# Substitutions in an antibody Fv against a KTSC domain-containing protein

The target is a bacterial KTSC domain-containing protein.

Target sequence: MERQPVNSTNLISVGYDEDSSTLEVEFKTGVYRYYNVPAFEYERLMAANSHGVYFNANIRDNYPSERA

Starting Fv, numbered sequentially along each chain: VH: EVQLVQSGAEVKKPGESLKISCKGSGYTFAYYYIGWVRQMPGKGLEWMGIIEPYNSKTRYSPSFQGQVTISADKSITTAYLQWSSLKASDTAMYYCARASESSSYILAYWGQGTLVTVSS VL: DIVMTQTPLSSPVTLGQPASISCRSSQSLVENFGNTWLSWLQQRPGQPPRLLIYKASNRFSGVPDRFSGSGAGTDFTLKISRVEAEDVGVYYCMQTFQLPTTFGGGTKVEIK

Backbone model:
Amino acid sequence: MERQPVNSTNLISVGYDEDSSTLEVEFKTGVYRYYNVPAFEYERLMAANSHGVYFNANIRDNYPSERA
Amino acid sequence: EVQLVQSGAEVKKPGESLKISCKGSGYTFAYYYIGWVRQMPGKGLEWMGIIEPYNSKTRYSPSFQGQVTISADKSITTAYLQWSSLKASDTAMYYCARASESSSYILAYWGQGTLVTVSS
Amino acid sequence: DIVMTQTPLSSPVTLGQPASISCRSSQSLVENFGNTWLSWLQQRPGQPPRLLIYKASNRFSGVPDRFSGSGAGTDFTLKISRVEAEDVGVYYCMQTFQLPTTFGGGTKVEIK
């Protein structure tokens, strides 16, 4: 999965695979996959003023995840 | 306020086609997954698959892949479940359900069900 | 696929007394941030399923506080502190940790 760098204190890069609905987020501590993430949620994340704030409020606890 | 209203009961013969509907209201239809669940008479619940109306992407249970088609029309806020050729074993109650606000496949809001009866 | 096993199959309960329903998953439903992707549904006679509990222990909107969920990992419990006549029905656990979504076989709660 290809990831884009983002301007965030905690997030280094973000990628999304629409066919599997899988969001991949690189943190300083590792890469994590978030499953069942709708395309609309990814678009809102990438359009947000703060990727880190959006992620923590809307994604971190709302989708199953595992270390990639 | 969130409501899912399904089409009425159907009585069909084996080999016939069928398309049943699930109309959503009270929310932004495109933003939430819609899932379909089968319940055969006197039996438990079976997840058939799910659609994201925003992009029309579907995921099917392996048991139903190739057996049914899930689709959606955002312009009329309606999801569909359809068969090209019904079998007697398709006799069941079919529910549509909307995912929770976070779209995590947690089926939070349920339609009233559509009873499909397939008999010779 | 994640197999969900419910016990008992039937739970006859005296009105006003507690009921307890168990669900076991074939693998852990806890993800990296500690969330547990187990939900409980209620299906009253002749009605569609209704969400009661999500993420193992959170009551959904409009669900009375006599319903509570507990458990982590692979073993989960739904409790009804004082069974009322309207609680008659079949209860299902549901995992949404990975696709396909799977359900337990159901537990029928009835008044004896």

All structures and binding effects described here come from computation, and none has been measured.

## Trial 1

Heavy-chain Y31L+S103R ranks worse than the starting design, which serves as the reference. Y31 in CDR-H1 rests against target F40, while S103 in CDR-H3 has no consistent partner. Leucine gives up an aromatic pairing, and arginine adds bulk and charge. Either could be costly, but the variant cannot be placed reliably on the target, so its contacts are unknown.

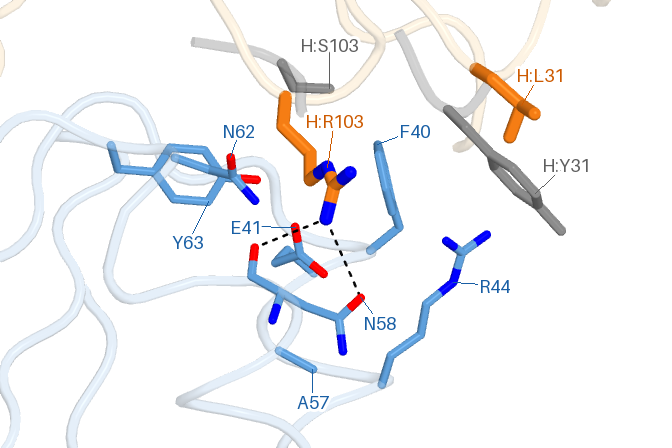
Heavy-chain Y31L+S103R near target F40, R44 and N62, with old side chains gray, new ones orange and target residues blue. Dashes in these pictures mark polar contacts in a single prediction; the description keeps to bonds found in a majority of the models.

## Trial 2

Heavy-chain Y54K + light-chain N32L is predicted to destabilize the complex. In the reference, Y54 of CDR-H2 covers target A39, F40 and E43 and hydrogen-bonds to E43, while N32 of CDR-L1 lies against target Y32. The variant's binding geometry is uncertain. Lysine might complement the glutamate, but it probably replaces the ring's broad surface poorly.

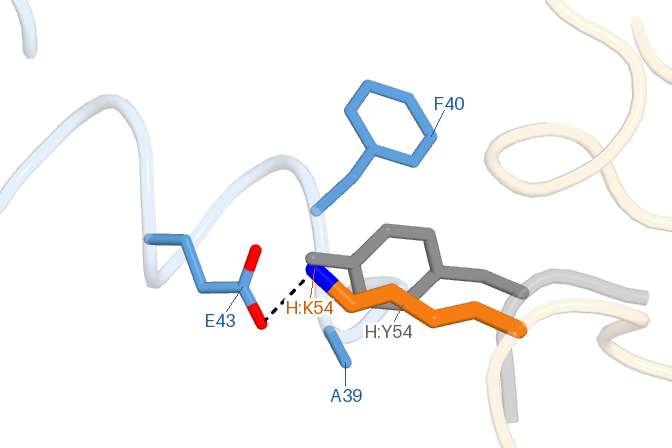
Heavy-chain Y54K beside target A39, F40 and E43.

## Trial 3

The calculation disfavors heavy-chain S104T + light-chain K55F. S104 in CDR-H3 originally touches target Y63, and K55 in CDR-L2 donates a hydrogen bond to the backbone of target D61. A phenylalanine side chain cannot make that bond. This is a plausible cost, although no dependable model of the new complex is available to show it.

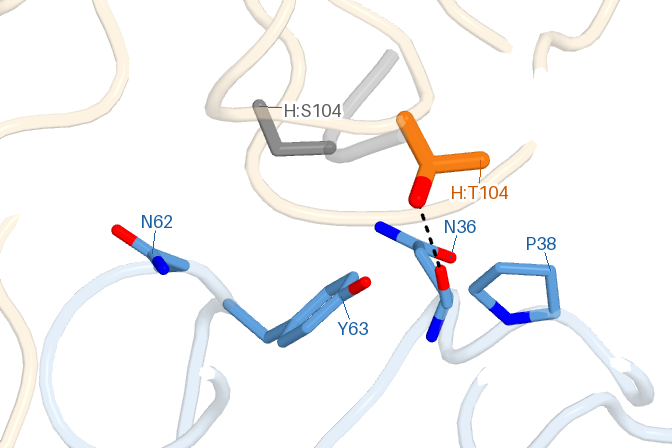
Heavy-chain S104T among target P38, N62 and Y63.

## Trial 4

Heavy-chain S103R+Y105R comes out behind in the prediction. Of these CDR-H3 residues, only Y105 engages the target steadily in the reference, packing against target N36 and hydrogen-bonding to it. Two long, positive side chains may crowd the loop or repel each other, but their arrangement in the complex is unresolved.

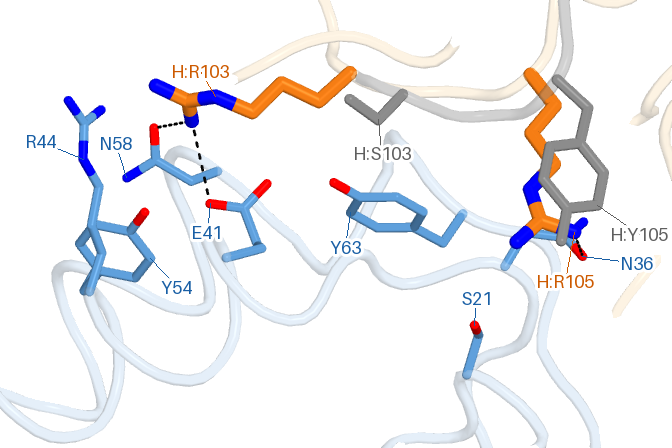
Heavy-chain S103R+Y105R with target N36, E41, R44 and Y63.

## Trial 5

With heavy-chain E52F+S102G, the design ranks worse. E52 in CDR-H2 lies against target P38 and A39 and accepts a hydrogen bond from the A39 backbone, while S102 in CDR-H3 touches target N62. Phenylalanine removes the acceptor and glycine removes a side chain altogether. Either loss could matter, and the prediction settles on no clear orientation for the variant.

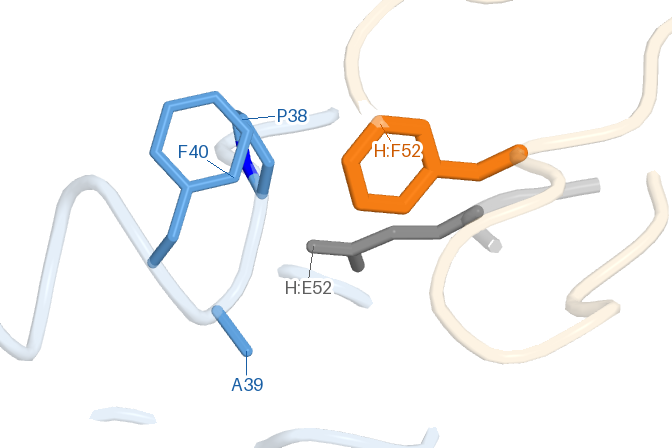
Heavy-chain E52F next to target P38, A39 and F40.

## Trial 6

Heavy-chain E52D + light-chain E31D is predicted to stabilize the complex, and the variant becomes the reference. Each substitution keeps a carboxylate and shortens its reach by a methylene. Heavy-chain D52 retains the bond to the target A39 backbone while giving up the glutamate's packing. In CDR-L1, where E31 hydrogen-bonded to target S65, D31 lies against that serine and bonds to its backbone.

Nearby, heavy-chain Y33 gains a bond to the backbone of target V37, and heavy-chain N55 loses its bond and packing with target E18. The shorter acids may fit the target's main chain better, though their contributions cannot be separated.

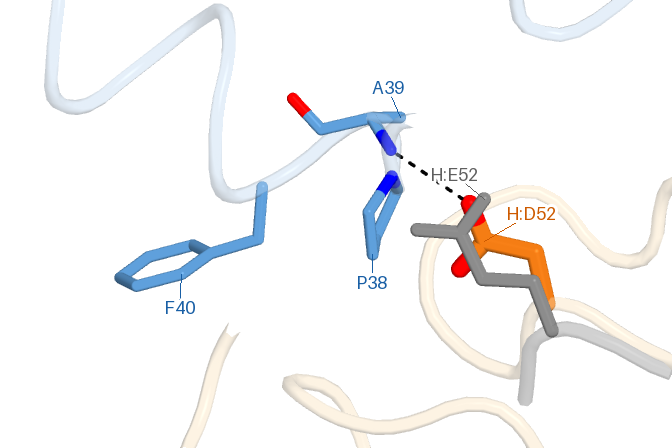
Heavy-chain E52D next to target P38, A39 and F40.

## Trial 7

Heavy-chain Y31V+S104D ranks far worse than the new reference. Valine probably has too little reach to replace Y31 against target F40. Aspartate introduces a charge where S104 only grazes target N62 and Y63, and it may lose hydration without finding a partner. Both explanations are tentative, since the variant has no trustworthy docked structure.

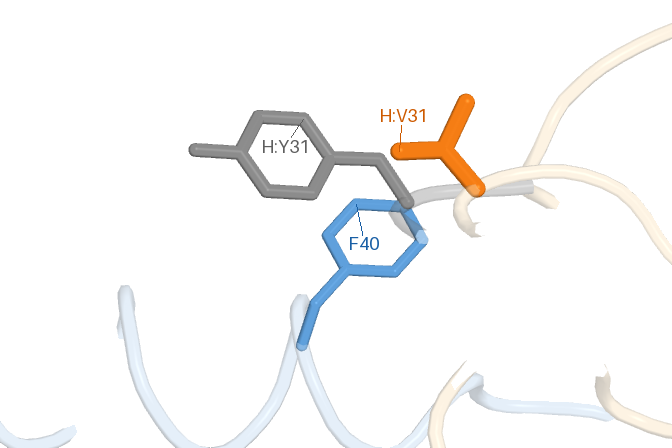
Heavy-chain Y31V beside target F40.

## Trial 8

Heavy-chain S104T + light-chain F33I is strongly disfavored by the calculation. Heavy-chain T104 makes more contact than the serine did, meeting target P38 and Y63 and hydrogen-bonding to the latter. In CDR-L1, however, F33 spanned target Y34, R60 and S65, whereas I33 reaches only R60. Light-chain N35 also stops packing against target D61. The lost aromatic surface probably outweighs anything threonine adds, although threonine, also present in trial 3, may itself be unhelpful.

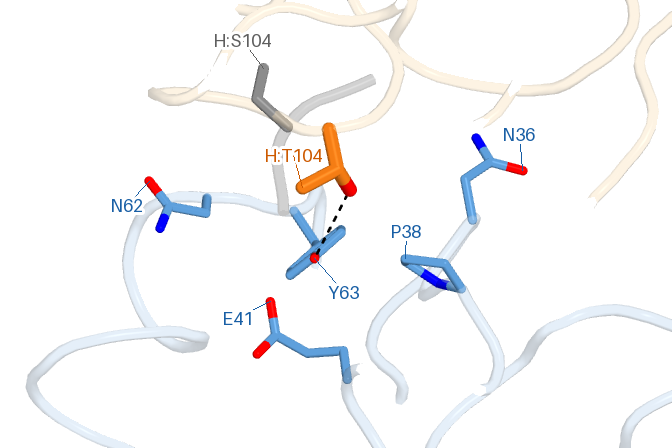
Heavy-chain S104T with target N36, P38 and Y63.

## Trial 9

Light-chain D31M+W37Y comes out far behind in the prediction. In the reference, W37 of CDR-L1 lies across target D61, N62, Y63 and P64, and D31 bonds to the backbone of target S65. Tyrosine offers a smaller ring, and methionine is a poor hydrogen-bond acceptor. Both attachments may suffer, but the modelled complex is too uncertain to tell.

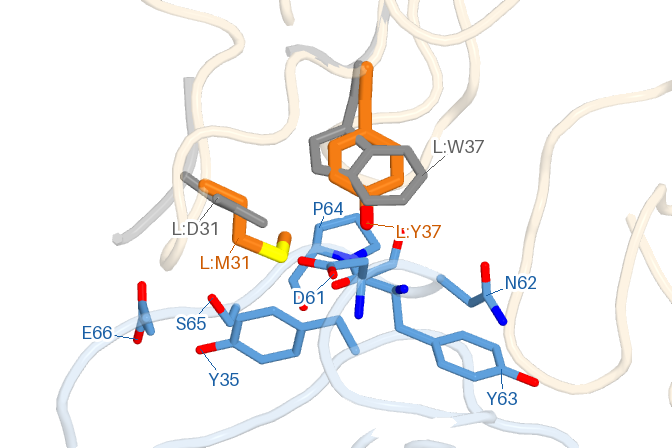
Light-chain D31M+W37Y superimposed on the reference pose, near target D61 through E66.

## Trial 10

The calculation favors heavy-chain Y105N + light-chain N32S, and both substitutions pass into the reference. Heavy-chain Y105 had only packed against target N36. N105 keeps that contact, hydrogen-bonds to the same residue and also reaches target P64, while heavy-chain S102 gains a backbone hydrogen bond with target N62.

Light-chain S32 preserves the asparagine's contacts with target Y32 and E66 and its bond to the R67 backbone, and adds a main-chain to main-chain bond with target S65. The smaller residue may let CDR-L1 settle along this target strand, but neither substitution is tested alone.

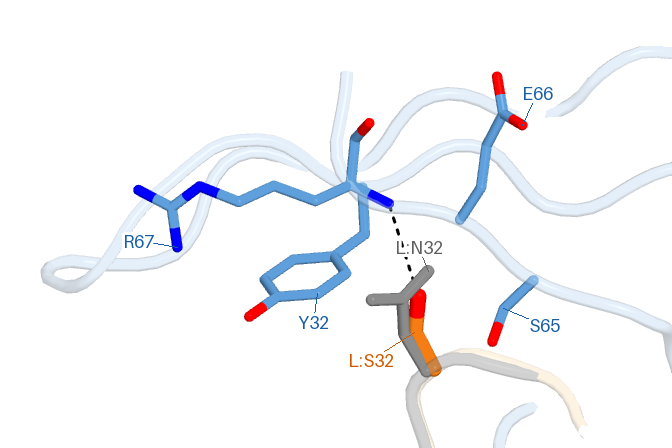
Light-chain N32S alongside target Y32, S65, E66 and R67.

## Trial 11

Heavy-chain N55T + light-chain D31K is predicted to destabilize the complex greatly. N55 in CDR-H2 only brushes target E18 and A39, whereas light-chain D31 bonds to the backbone of target S65. Lysine reverses the charge and replaces an acceptor with a donor, making it the likelier cause. No reliable placement of the variant emerges to confirm this.

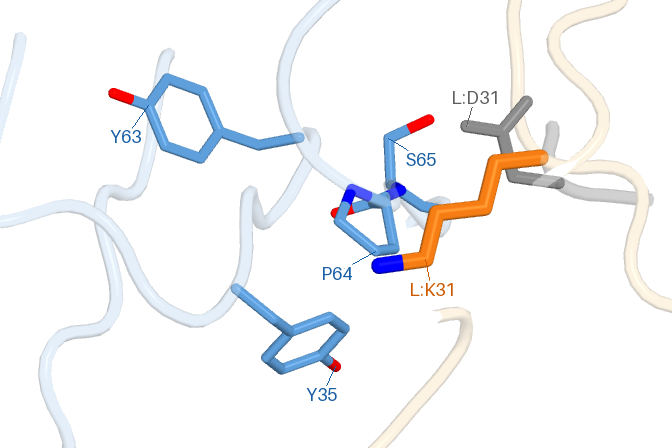
Light-chain D31K overlaid on the reference pose, near target Y63, P64 and S65.

## Trial 12

Heavy-chain S102N + light-chain W37L ranks far worse. Of the target stretch from D61 to P64 that tryptophan covered, leucine retains only P64. Heavy-chain N102 scarcely meets target N62, where S102 made a backbone hydrogen bond. Heavy-chain S103 also loses its hold on N62, and heavy-chain Y54 its bond to target E43. The broad indole seems hard to replace with a compact aliphatic group, though the CDR-H3 change may share the cost.

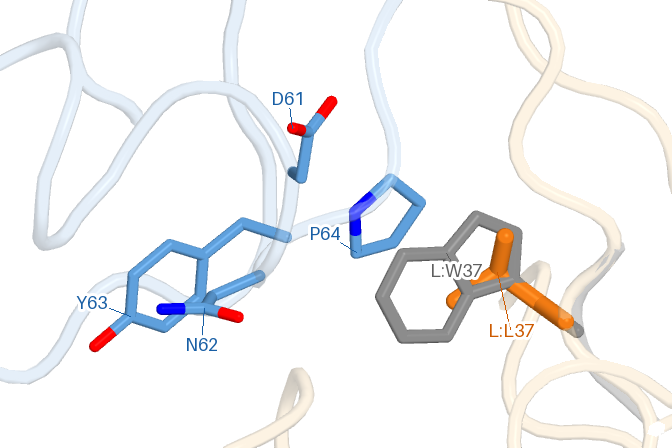
Light-chain W37L facing target D61, N62, Y63 and P64.

## Trial 13

In the prediction, heavy-chain R59S + light-chain S32N comes out behind. R59 in CDR-H2 hydrogen-bonds to the backbone of target S20, while the much shorter serine finds no lasting partner. Restoring light-chain N32 keeps the contact with target E66 but forfeits Y32 and the backbone bonds to S65 and R67. This agrees with a preference for light-chain S32 without isolating it.

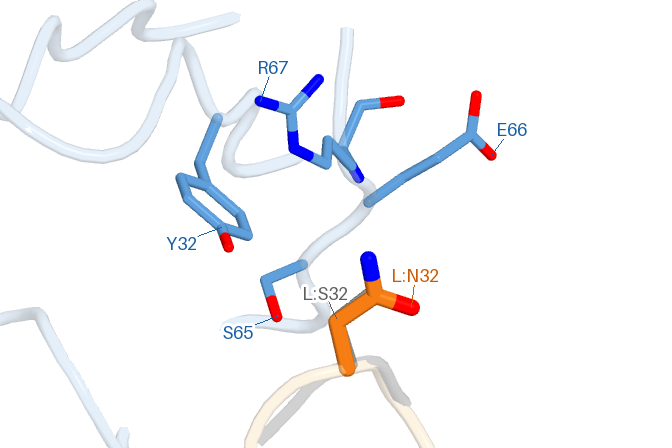
Light-chain S32N alongside target Y32, S65, E66 and R67.

## Trial 14

The calculation strongly disfavors light-chain F33Q+W37R. In the reference, F33 contacts target Y32, Y34, R60 and S65, and W37 covers target D61 through P64. Flexible polar side chains probably cannot reproduce the flat surfaces that these rings present. Where the replacements would sit remains undetermined.

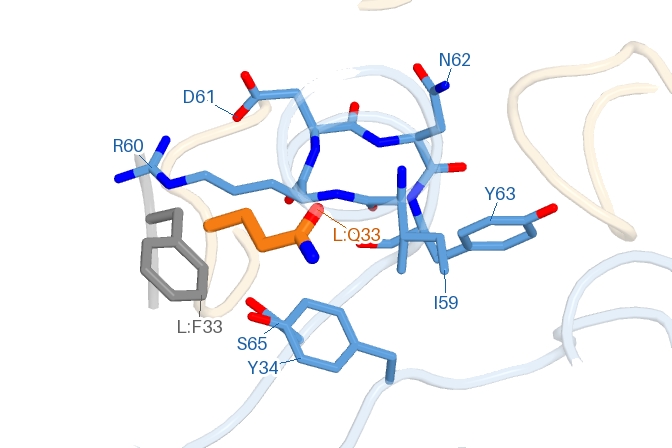
Light-chain F33Q mapped onto the reference pose, near target Y34, R60 and S65.

## Trial 15

Heavy-chain N55Y ranks worse. The asparagine made only glancing contact with target E18 and A39, whereas tyrosine packs against both and hydrogen-bonds to target E43. Neighboring heavy-chain Y54 meanwhile loses its own bond to E43. The tyrosines may compete for that partner, but this exchange does not fully explain the decline.

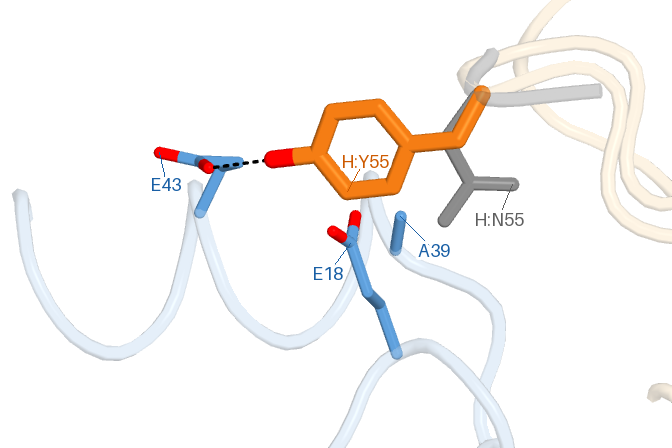
Heavy-chain N55Y among target E18, A39 and E43.

## Trial 16

Heavy-chain S103G comes out ahead in the prediction and joins the reference. The serine lay against target N62 and bonded to its backbone, while glycine hardly reaches it. Hydrogen bonds also disappear between heavy-chain Y54, S102 and N105 and target E43, N62 and N36, respectively. The contacts therefore do not explain the gain. Glycine may allow CDR-H3 a less strained backbone conformation.

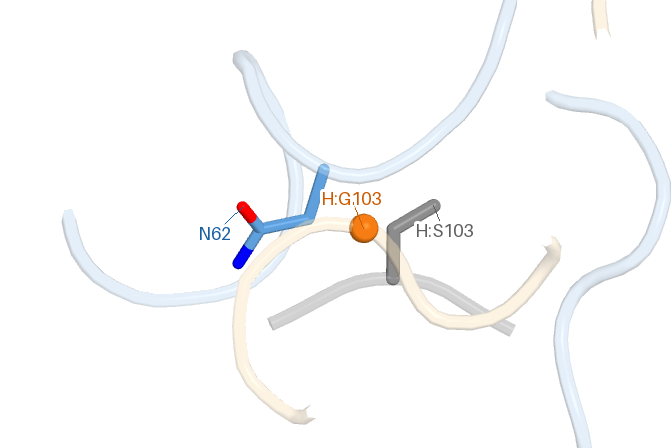
Heavy-chain S103G beside target N62.

## Trial 17

Light-chain D31N is predicted to destabilize the complex severely. D31 packs against target P64 and S65 and hydrogen-bonds to both the backbone and side chain of S65. Asparagine keeps the S65 packing and side-chain bond, but loses P64 and moves its backbone bond to target Y63. Light-chain S32 and N35 also lose packing against target E66 and D61, respectively. Because the two side chains are nearly the same size, the result suggests that this site needs the carboxylate's charge or its paired acceptor oxygens.

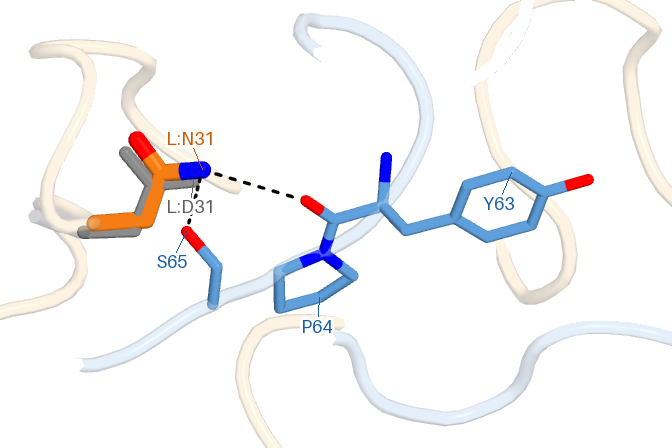
Light-chain D31N with target Y63, P64 and S65.

## The final design

The best design is the reference from trial 16, which ranks far better than the start. It carries heavy-chain E52D+S103G+Y105N and light-chain E31D+N32S.

Final sequence: VH: EVQLVQSGAEVKKPGESLKISCKGSGYTFAYYYIGWVRQMPGKGLEWMGIIDPYNSKTRYSPSFQGQVTISADKSITTAYLQWSSLKASDTAMYYCARASESGSNILAYWGQGTLVTVSS VL: DIVMTQTPLSSPVTLGQPASISCRSSQSLVDSFGNTWLSWLQQRPGQPPRLLIYKASNRFSGVPDRFSGSGAGTDFTLKISRVEAEDVGVYYCMQTFQLPTTFGGGTKVEIK

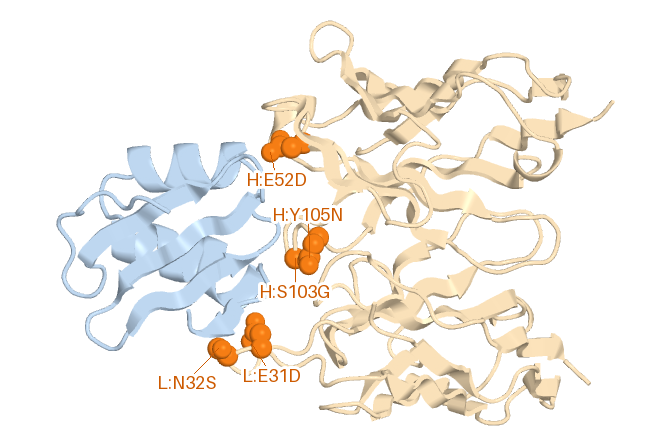
The final complex, with the target pale blue, the binder pale orange and side chains that differ from the start as orange spheres.

## What this target wants from a binder

In the light chain, the predictions favor broad aromatic rings beside short polar residues. F33 and W37 cover the target surface around Y32, Y34 and R60 through S65. Light-chain D31 and S32 hydrogen-bond to the target strand at S65 and R67, while light-chain N35 and K55 engage target D61. The evidence for aspartate at position 31 is especially direct, since even its amide counterpart fares far worse.

In the heavy chain, the favored design keeps Y31, Y33 and Y54 against the target segment from N36 to E43, with a short acid at position 52 bonding to the target A39 backbone. Heavy-chain K57 forms a salt bridge with target D19, and R59 reaches the backbone of target S20. CDR-H3 does best with the compact G103, S104 and N105.

The predictions argue against shrinking the CDR-L1 aromatics, replacing heavy-chain Y31 or Y54, removing either favored acid, adding charge to CDR-H3 or placing tyrosine at heavy-chain 55. Most of these warnings rest on paired substitutions, so individual contributions remain uncertain. Added contact alone is an unreliable guide: the calculation prefers a binder that preserves its main aromatic surfaces and fits small side chains around them.